# Designing a minibinder for diphthamide biosynthesis protein 3

How can a small helical protein grip a patch that is mostly loops, where greasy side chains mingle with polar groups and exposed backbone? It must cover the greasy parts without stranding polar atoms that give up their water. That is the problem this site on diphthamide biosynthesis protein 3 poses for a 91-residue binder.

Target sequence: MSVFHDEVEIEDFEYDEETETYSYPCPCGDRFLITREDLENGEDVATCPSCSLIIRVIYDQEQFVCGEVVSAPTSKELVKC

Starting binder: PPEIRQDIIDAIDKIADYIDSGEIDKVVDVTYDIIDKLYDYVAETGSEEVLTEADNLIKIANNLRNNIGSPKAYEIADWIIKILRFIIQLL

Computed backbone of the complex, before any changes:
């Protein structure tokens, strides 16, 4: 499991419909990013393009994940859905 | 146990006090001081995880320094405490 610097609810992110990207302010001066596609694939990690901070995105995965195949597993066994 | 752990704890306590008193310029100073100690630790241990976090702290400290007069400075300073606590878990 990744170790996160913080956990933030998706409702606190700003959404850009043109890019379909959720963003949240990063203390380095940039923004944490996670796309709608990432959330639909079961991702819960938002990253910053300017630094190495990571945050966990808290959201209702059932609204995003049901009916989709989780992307190829990497290190942890991911078996549901 | 590494002496760096206590140095980090001491830095967190100082930063928390300076945030409460509104002395954000001193938060910046303390942060640069602990960063130097973290790089010394990395030089001794080779820890890539701590190196990554020290690099993050530099960027955050620079951003804080540029925003001292802004209300956002308090949010940035709180993040420094979060990262220092995170580093304690990496030791």
């Amino acid at each position: 499991m990744s170790v996160f610097h913080d956990e933030v609810e998706i409702e606190d992110f700003e959404y850009d419909e043109e890019t379909e990207t959720y963003s949240y302010p990063c203390p380095c001066g940039d923004r944490f990013l996670i796309t709608r596609e990432d959330l639909e694939n079961g991702e819960d990690v938002a990253t910053c393009p300017s630094c190495s901070l990571i945050i966990r995105v808290i959201y209702d995965q059932e609204q995003f994940v049901c009916g989709e195949v989780v992307s190829a597993p990497t290190s942890k066994e991911l078996v549901k859905c | 146990p590494p002496e760096i752990r206590q140095d980090i704890i001491d830095a967190i306590d100082k930063i928390a006090d300076y945030i409460d008193s509104g002395e954000i310029d001193k938060v910046v100073d303390v942060t640069y001081d602990i960063i130097d100690k973290l790089y010394d630790y990395v030089a001794e241990t080779g820890s890539e995880e701590v190196l990554t976090e020290a690099d993050n702290l530099i960027k955050i400290a620079n951003n804080l320094r540029n925003n001292i007069g802004s209300p956002k400075a308090y949010e940035i300073a709180d993040w420094i405490i979060k990262i220092l606590r995170f580093i304690i878990q990496l030791l």

All structures and outcomes here are model predictions, untested by experiment. Each mutant is compared with the parent, the best design so far.

## 1. Positions 53 and 59

Q: Is a mutant with leucine in place of Glu53 and phenylalanine in place of Lys59 worth synthesizing?

A: No, it is predicted to bind worse. Both sit on binder helix 3, where Glu53 hydrogen-bonds to target His5 and Lys59 to the backbone of target Ser50. The greasy replacements cannot make these bonds, and lie instead against the target's Val3 and its Cys28 and Cys51, respectively. Binder Trp79 also slips off target His5 and Asp6. The new packing apparently fails to repay the losses.

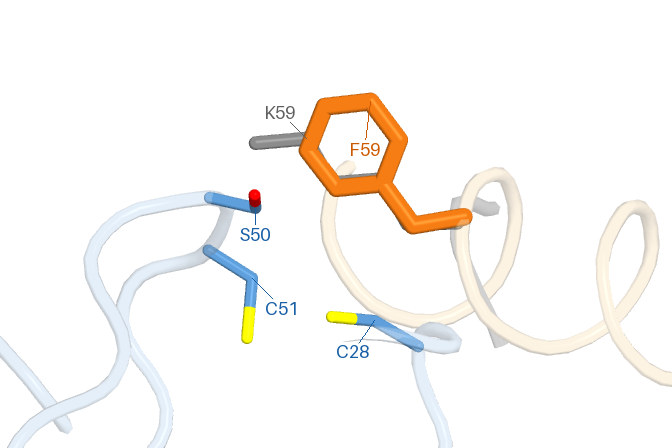
Phenylalanine in place of Lys59 near target Cys28, Ser50 and Cys51, with the old side chain gray, the new one orange and the target blue. Throughout, dashed lines are the polar contacts of just the one model drawn; only those that persist from model to model count as bonds in the text.

## 2. Positions 14, 44 and 83

Q: Would arginine in place of both Lys14 and Glu44, with valine in place of Ile83, improve the binder?

A: Probably, yes, and this mutant becomes the parent. Positions 14 and 44 make no lasting target contact, before or after. On helix 4, the smaller Val83 only grazes target His5 and Leu53, while binder Ile60 shifts from target Cys28 to Leu53. The helices may fit more snugly, but no single swap can take the credit.

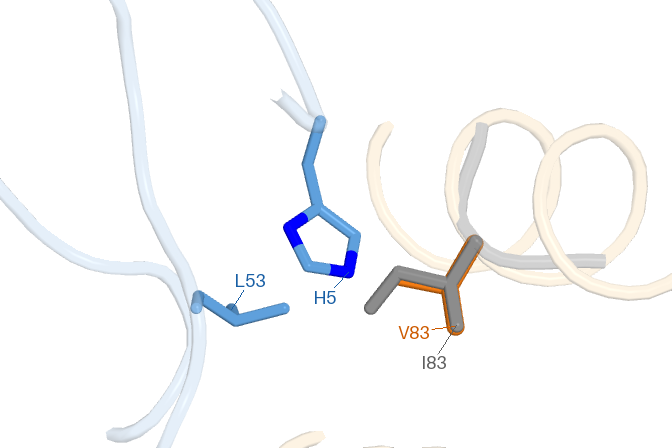
Valine in place of Ile83, with target His5 and Leu53.

## 3. Positions 13 and 17

Q: With tyrosine in place of Asp13 and serine in place of Asp17, do we lose predicted affinity?

A: No, predicted affinity is kept, and the parent stays. These helix 1 positions lie away from the target, which likely explains why shedding their charges matters little.

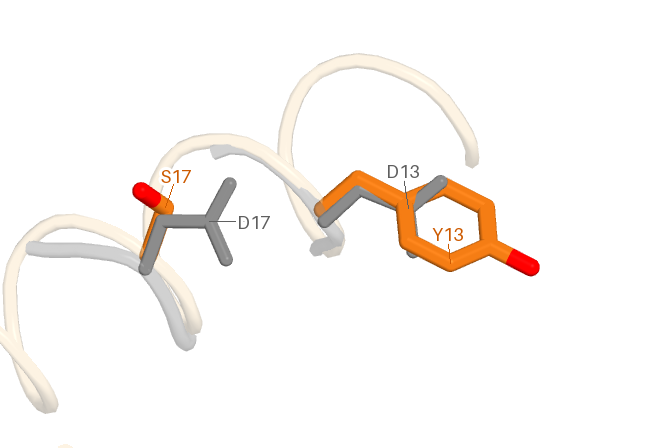
Tyrosine in place of Asp13 and serine in place of Asp17, with no target residue near enough to draw.

## 4. Positions 56 and 86

Q: Is a mutant with aspartate in place of Asn56 and tyrosine in place of Phe86 worth making?

A: No, predicted binding is weaker. Asp56 keeps asparagine's hydrogen bond to the backbone of target Ser52. Tyr86, on helix 4, still covers target Val3 and His5 but leaves Phe4. Both swaps add polarity beside greasy surface, where shedding water may be costly.

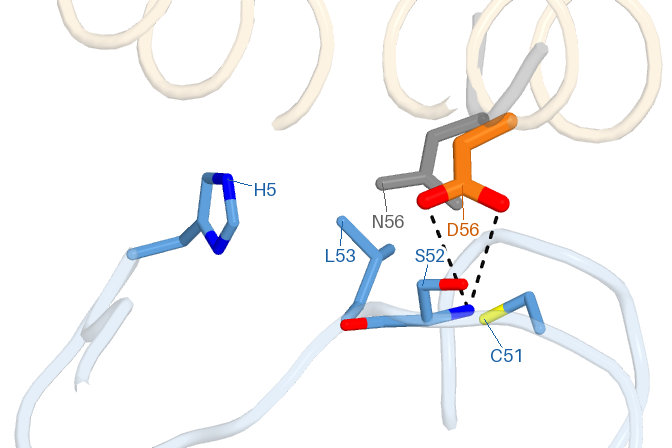
Aspartate in place of Asn56, with target His5, Cys51, Ser52 and Leu53.

## 5. Positions 25 and 88

Q: Would lysine in place of Asp25 and leucine in place of Ile88 make the binder better?

A: Probably not; it looks unchanged, so neither is kept. The charge reversal on helix 2 and the conservative swap on helix 4 both fall outside the interface.

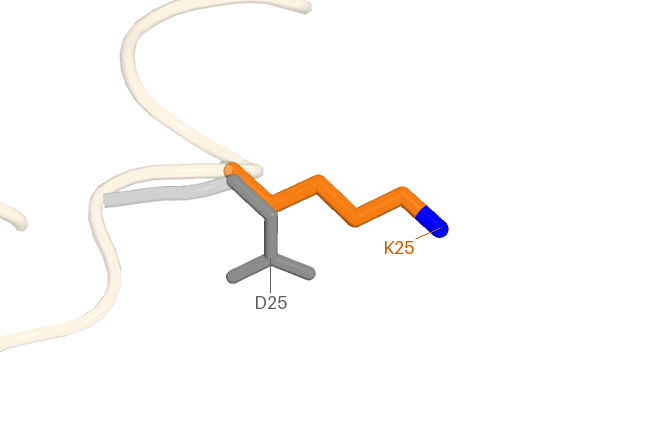
Lysine in place of Asp25, with no target residue within drawing range.

## 6. Positions 53, 59 and 60

Q: Do we lose modelled affinity with aspartate in place of Glu53, arginine in place of Lys59 and leucine in place of Ile60?

A: Yes, predicted affinity falls sharply. Arg59 preserves the bond to target Ser50, and Leu60 still covers target Pro27 and Leu53 while adding Cys28. Asp53, one carbon shorter than glutamate, loses the hydrogen bond to target His5. That is the clearest suspect, though the other swaps may contribute.

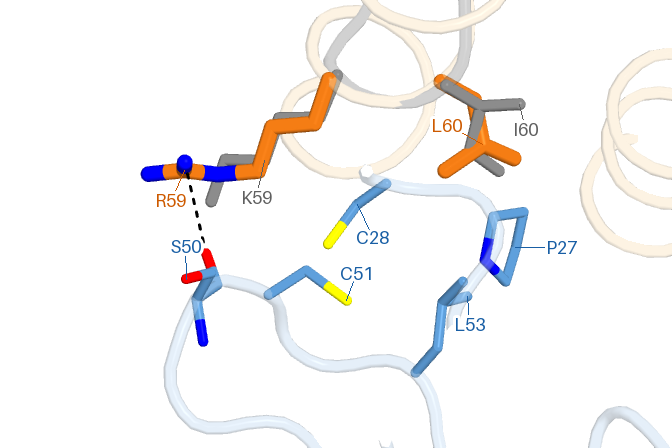
Arginine in place of Lys59 and leucine in place of Ile60, with target Pro27, Cys28, Ser50, Cys51 and Leu53.

## 7. Positions 6, 48 and 52

Q: Is a mutant with arginine in place of Gln6, leucine in place of Glu48 and isoleucine in place of Thr52 worth synthesizing?

A: Probably not; predicted binding is about the same, and the parent stays. Binder positions 6 and 48 have no steady hold on the target, and Ile52 merely brushes target Ser52, as threonine does.

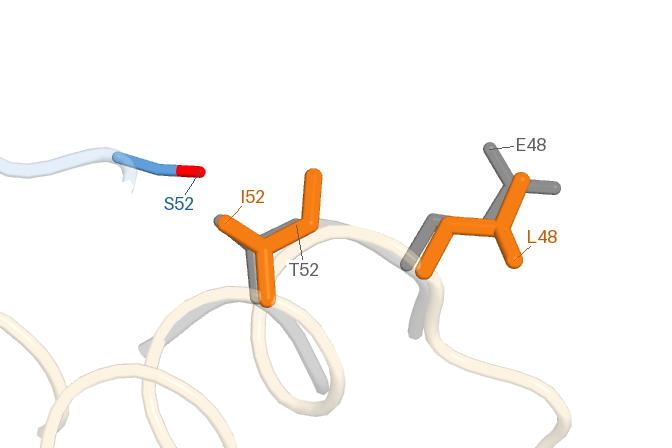
Isoleucine in place of Thr52 and leucine in place of Glu48, with target Ser52.

## 8. Positions 79 and 86

Q: Would serine in place of both Trp79 and Phe86 improve the binder?

A: Probably not; it looks far worse, and the model cannot place it reliably. In the parent, Trp79 on helix 4 spreads across target His5, Asp6, Pro27, Phe32, Leu53 and Ile55, while Phe86 covers target Val3 through His5. Small, polar serines presumably leave this surface bare.

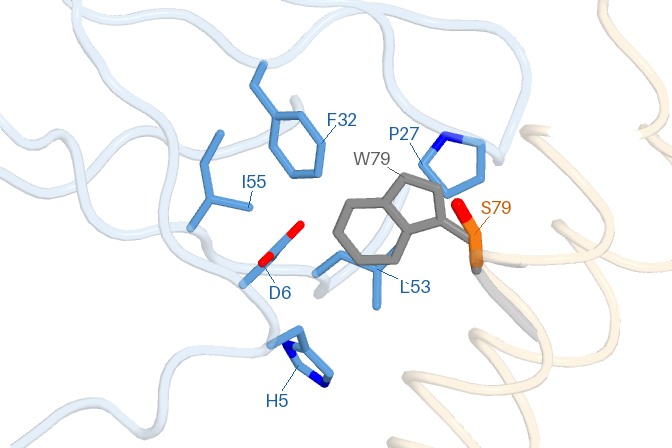
Serine in place of Trp79, laid onto the parent's pose, with target His5, Asp6, Pro27, Phe32, Leu53 and Ile55.

## 9. Positions 60, 63 and 79

Q: With valine in place of Ile60, aspartate in place of Asn63 and phenylalanine in place of Trp79, does computed affinity suffer?

A: Yes, predicted affinity drops steeply, and no trustworthy binding geometry emerges. All three original residues meet target Pro27. Valine and phenylalanine offer it less surface, and aspartate lacks the amide hydrogens that Asn63, on helix 3, can donate to its backbone oxygen. Any of these could matter.

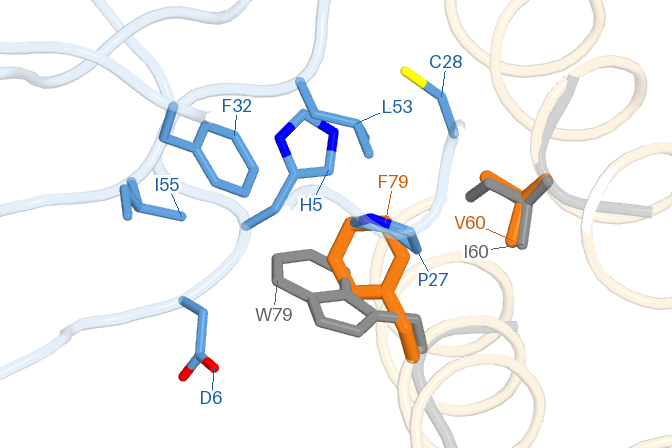
Phenylalanine in place of Trp79 and valine in place of Ile60, laid onto the parent's pose, near target Pro27, Phe32 and Leu53.

## 10. Positions 53, 60 and 86

Q: Is a mutant with aspartate in place of Glu53, valine in place of Ile60 and leucine in place of Phe86 worth making?

A: No, its modelled binding is weaker. Asp53 misses target His5, Val60 keeps target Pro27 but loses Leu53, and Leu86 lets go of target Phe4. Each side chain shrinks, suggesting a shared problem of reach.

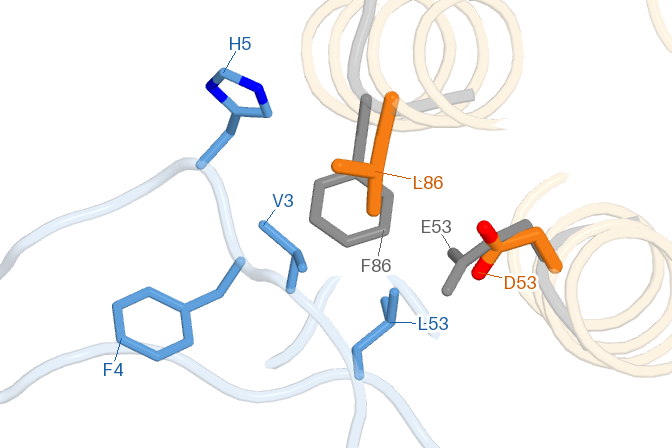
Leucine in place of Phe86 and aspartate in place of Glu53, with target Val3, Phe4, His5 and Leu53.

## 11. Positions 53 and 86

Q: Would valine in place of Glu53 and isoleucine in place of Phe86 make the binder better?

A: Probably not; it looks much worse. Val53 cannot hydrogen-bond to target His5 and only skims target Met1, while Ile86 loses target Phe4. Binder Asn56 and Lys59 also lose packing against target Ser52 and Cys51, so the disturbance seems to spread along helix 3.

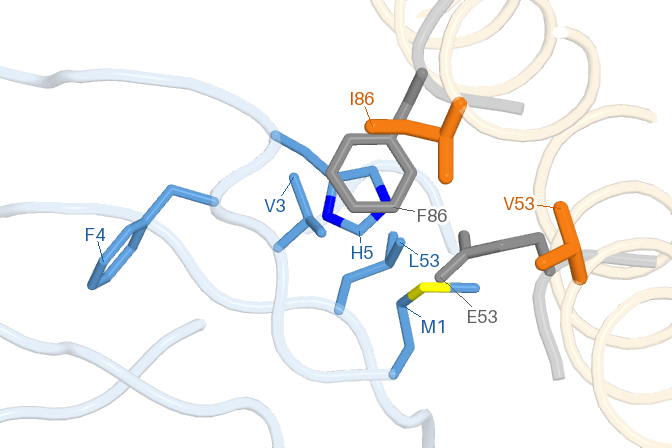
Isoleucine in place of Phe86 and valine in place of Glu53, near target Met1, Val3, Phe4 and His5.

## 12. Positions 53, 56 and 63

Q: Should we expect to lose affinity with valine in place of Glu53, tyrosine in place of Asn56 and aspartate in place of Asn63?

A: Yes, the predicted loss is large, and the binder's placement becomes uncertain. The original residues hydrogen-bond to target His5, Ser52 and Pro27, respectively. Replacing them together plausibly removes much of what aligns helix 3.

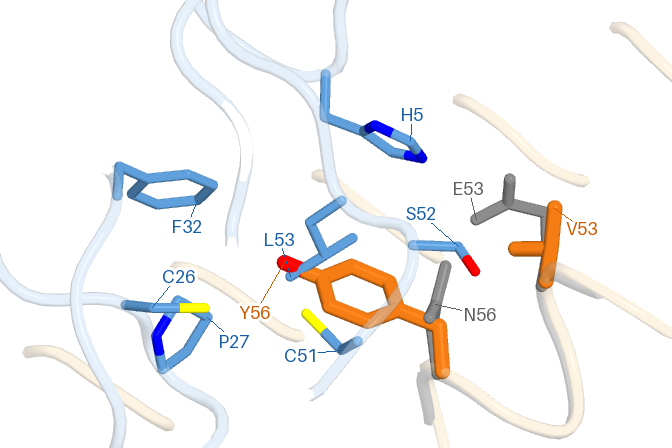
Tyrosine in place of Asn56 and valine in place of Glu53, laid onto the parent's pose, near target His5, Ser52 and Leu53.

## 13. Positions 53 and 86

Q: Is a mutant with arginine in place of Glu53 and tyrosine in place of Phe86 worth synthesizing?

A: No, it is predicted to bind far worse. Both new residues lose target His5, and binder Asn56 loses its bond to target Ser52. Arginine is long and polar, yet it hardly reaches the target, so those qualities alone seem not to replace glutamate.

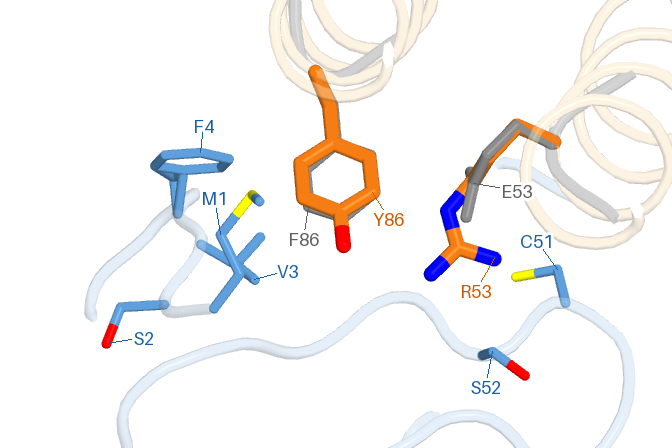
Tyrosine in place of Phe86 and arginine in place of Glu53, with the old binder laid onto the new pose, near target Val3, Phe4 and Ser52.

## 14. Positions 52 and 56

Q: Would tyrosine in place of Thr52 and tryptophan in place of Asn56 improve the binder?

A: Probably not; it looks far worse, with no dependable modelled arrangement. In the parent, compact Asn56 nestles against target Ser52 and Leu53, with Thr52 a helical turn away. Bulky rings here may crowd the target's loop and forfeit the backbone hydrogen bond.

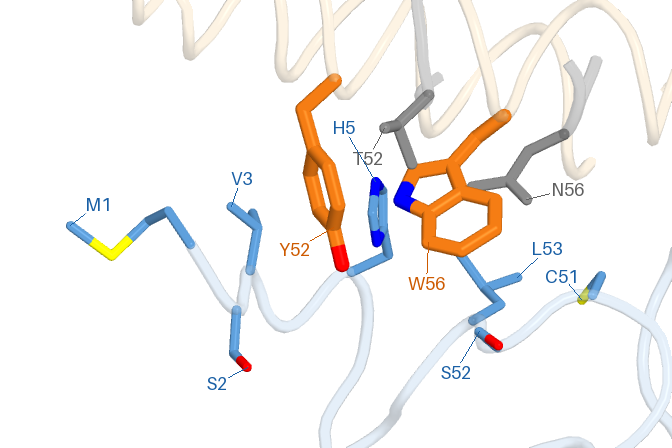
Tryptophan in place of Asn56 and tyrosine in place of Thr52, near target His5, Cys51, Ser52 and Leu53.

## 15. Positions 60 and 82

Q: With phenylalanine in place of Ile60 and aspartate in place of Lys82, do we lose modelled affinity?

A: Yes, predicted affinity falls a long way. Phe60 keeps isoleucine's partners and adds target Cys28. On helix 4, however, Asp82 gives up lysine's salt bridge with target Asp6. Like charges probably repel here, although the larger ring may also fit poorly.

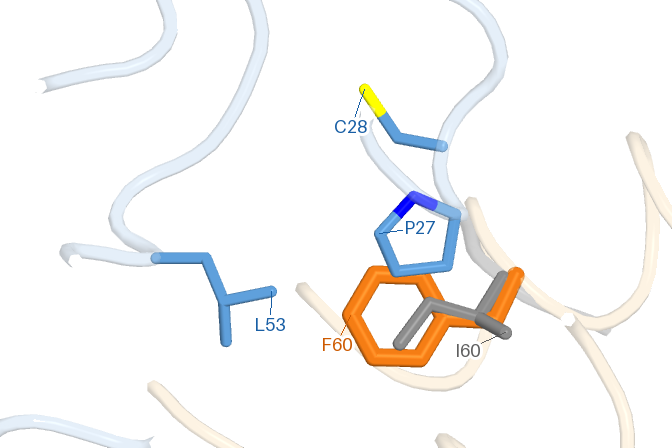
Phenylalanine in place of Ile60, with target Pro27, Cys28 and Leu53.

## 16. Positions 53, 56 and 86

Q: Is a mutant with isoleucine in place of Glu53, threonine in place of Asn56 and tryptophan in place of Phe86 worth making?

A: No, it is expected to bind worse. Thr56 still hydrogen-bonds to target Ser52, and Trp86 trades target Phe4 for Met1. Ile53 loses target His5, and binder Lys59, Ile60 and Lys82 each lose some packing, suggesting a looser fit overall.

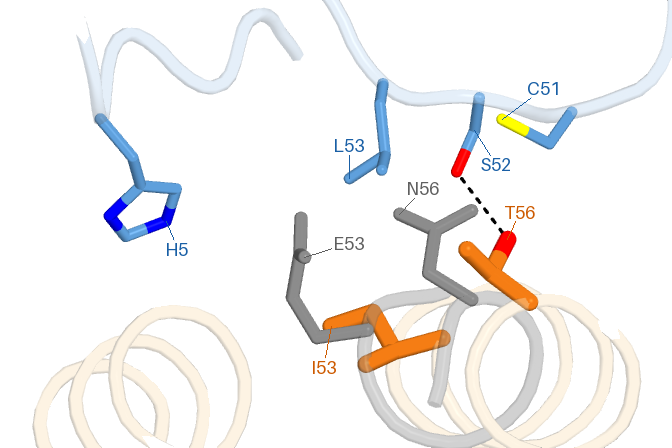
Threonine in place of Asn56 and isoleucine in place of Glu53, with target His5, Cys51, Ser52 and Leu53.

## 17. Positions 1 and 52

Q: Would serine in place of Pro1 and isoleucine in place of Thr52 make the binder better?

A: Probably, yes, and this mutant becomes the parent. The contacts do not explain why: the binder's first residue has no steady target partner, and Ile52 only grazes target Ser52, like threonine. Ile52 also appears in mutant 7, with different companions and no gain, so the credit stays with the pair.

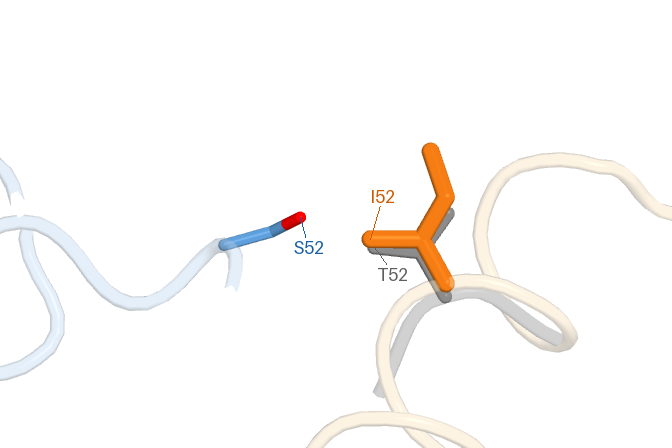
Isoleucine in place of Thr52, beside target Ser52.

## What this target wants

Mutant 17 is the best design overall, carrying Ser1, Arg14, Arg44, Ile52 and Val83. It is predicted to be far better than the start, with a confidently modelled interface.

Final binder: SPEIRQDIIDAIDRIADYIDSGEIDKVVDVTYDIIDKLYDYVARTGSEEVLIEADNLIKIANNLRNNIGSPKAYEIADWIIKVLRFIIQLL

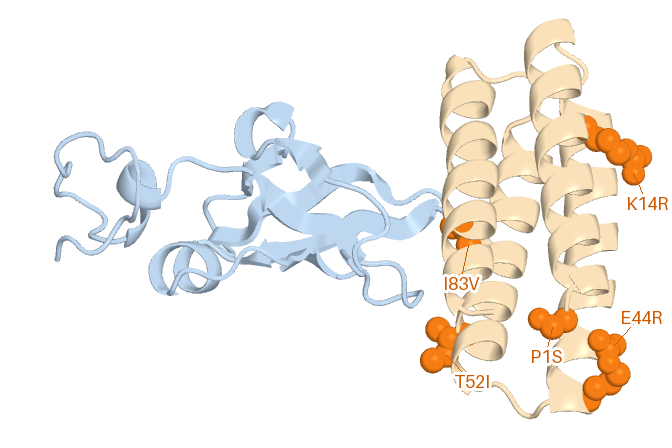
The final complex, with the target pale blue, the binder pale orange and side chains that differ from the start as orange spheres.

The predictions favor keeping the original core of the interface and varying its surroundings, though grouped swaps leave each position's share uncertain. On helix 4, they favor broad aromatic rings, Trp79 over the target's hydrophobic patch and Phe86 over its Val3 and His5, plus positive Lys82 opposite target Asp6. On helix 3, they favor Ile60 against target Pro27 and Leu53, flanked by hydrogen-bonding side chains: Glu53 for target His5, and Asn56, Lys59 and Asn63 for the backbone of target Ser52, Ser50 and Pro27.

They argue against shortening Glu53 or making it greasy or positive, shrinking the aromatic anchors, putting bulky rings at binder position 56, and introducing acids at 56, 63 or 82.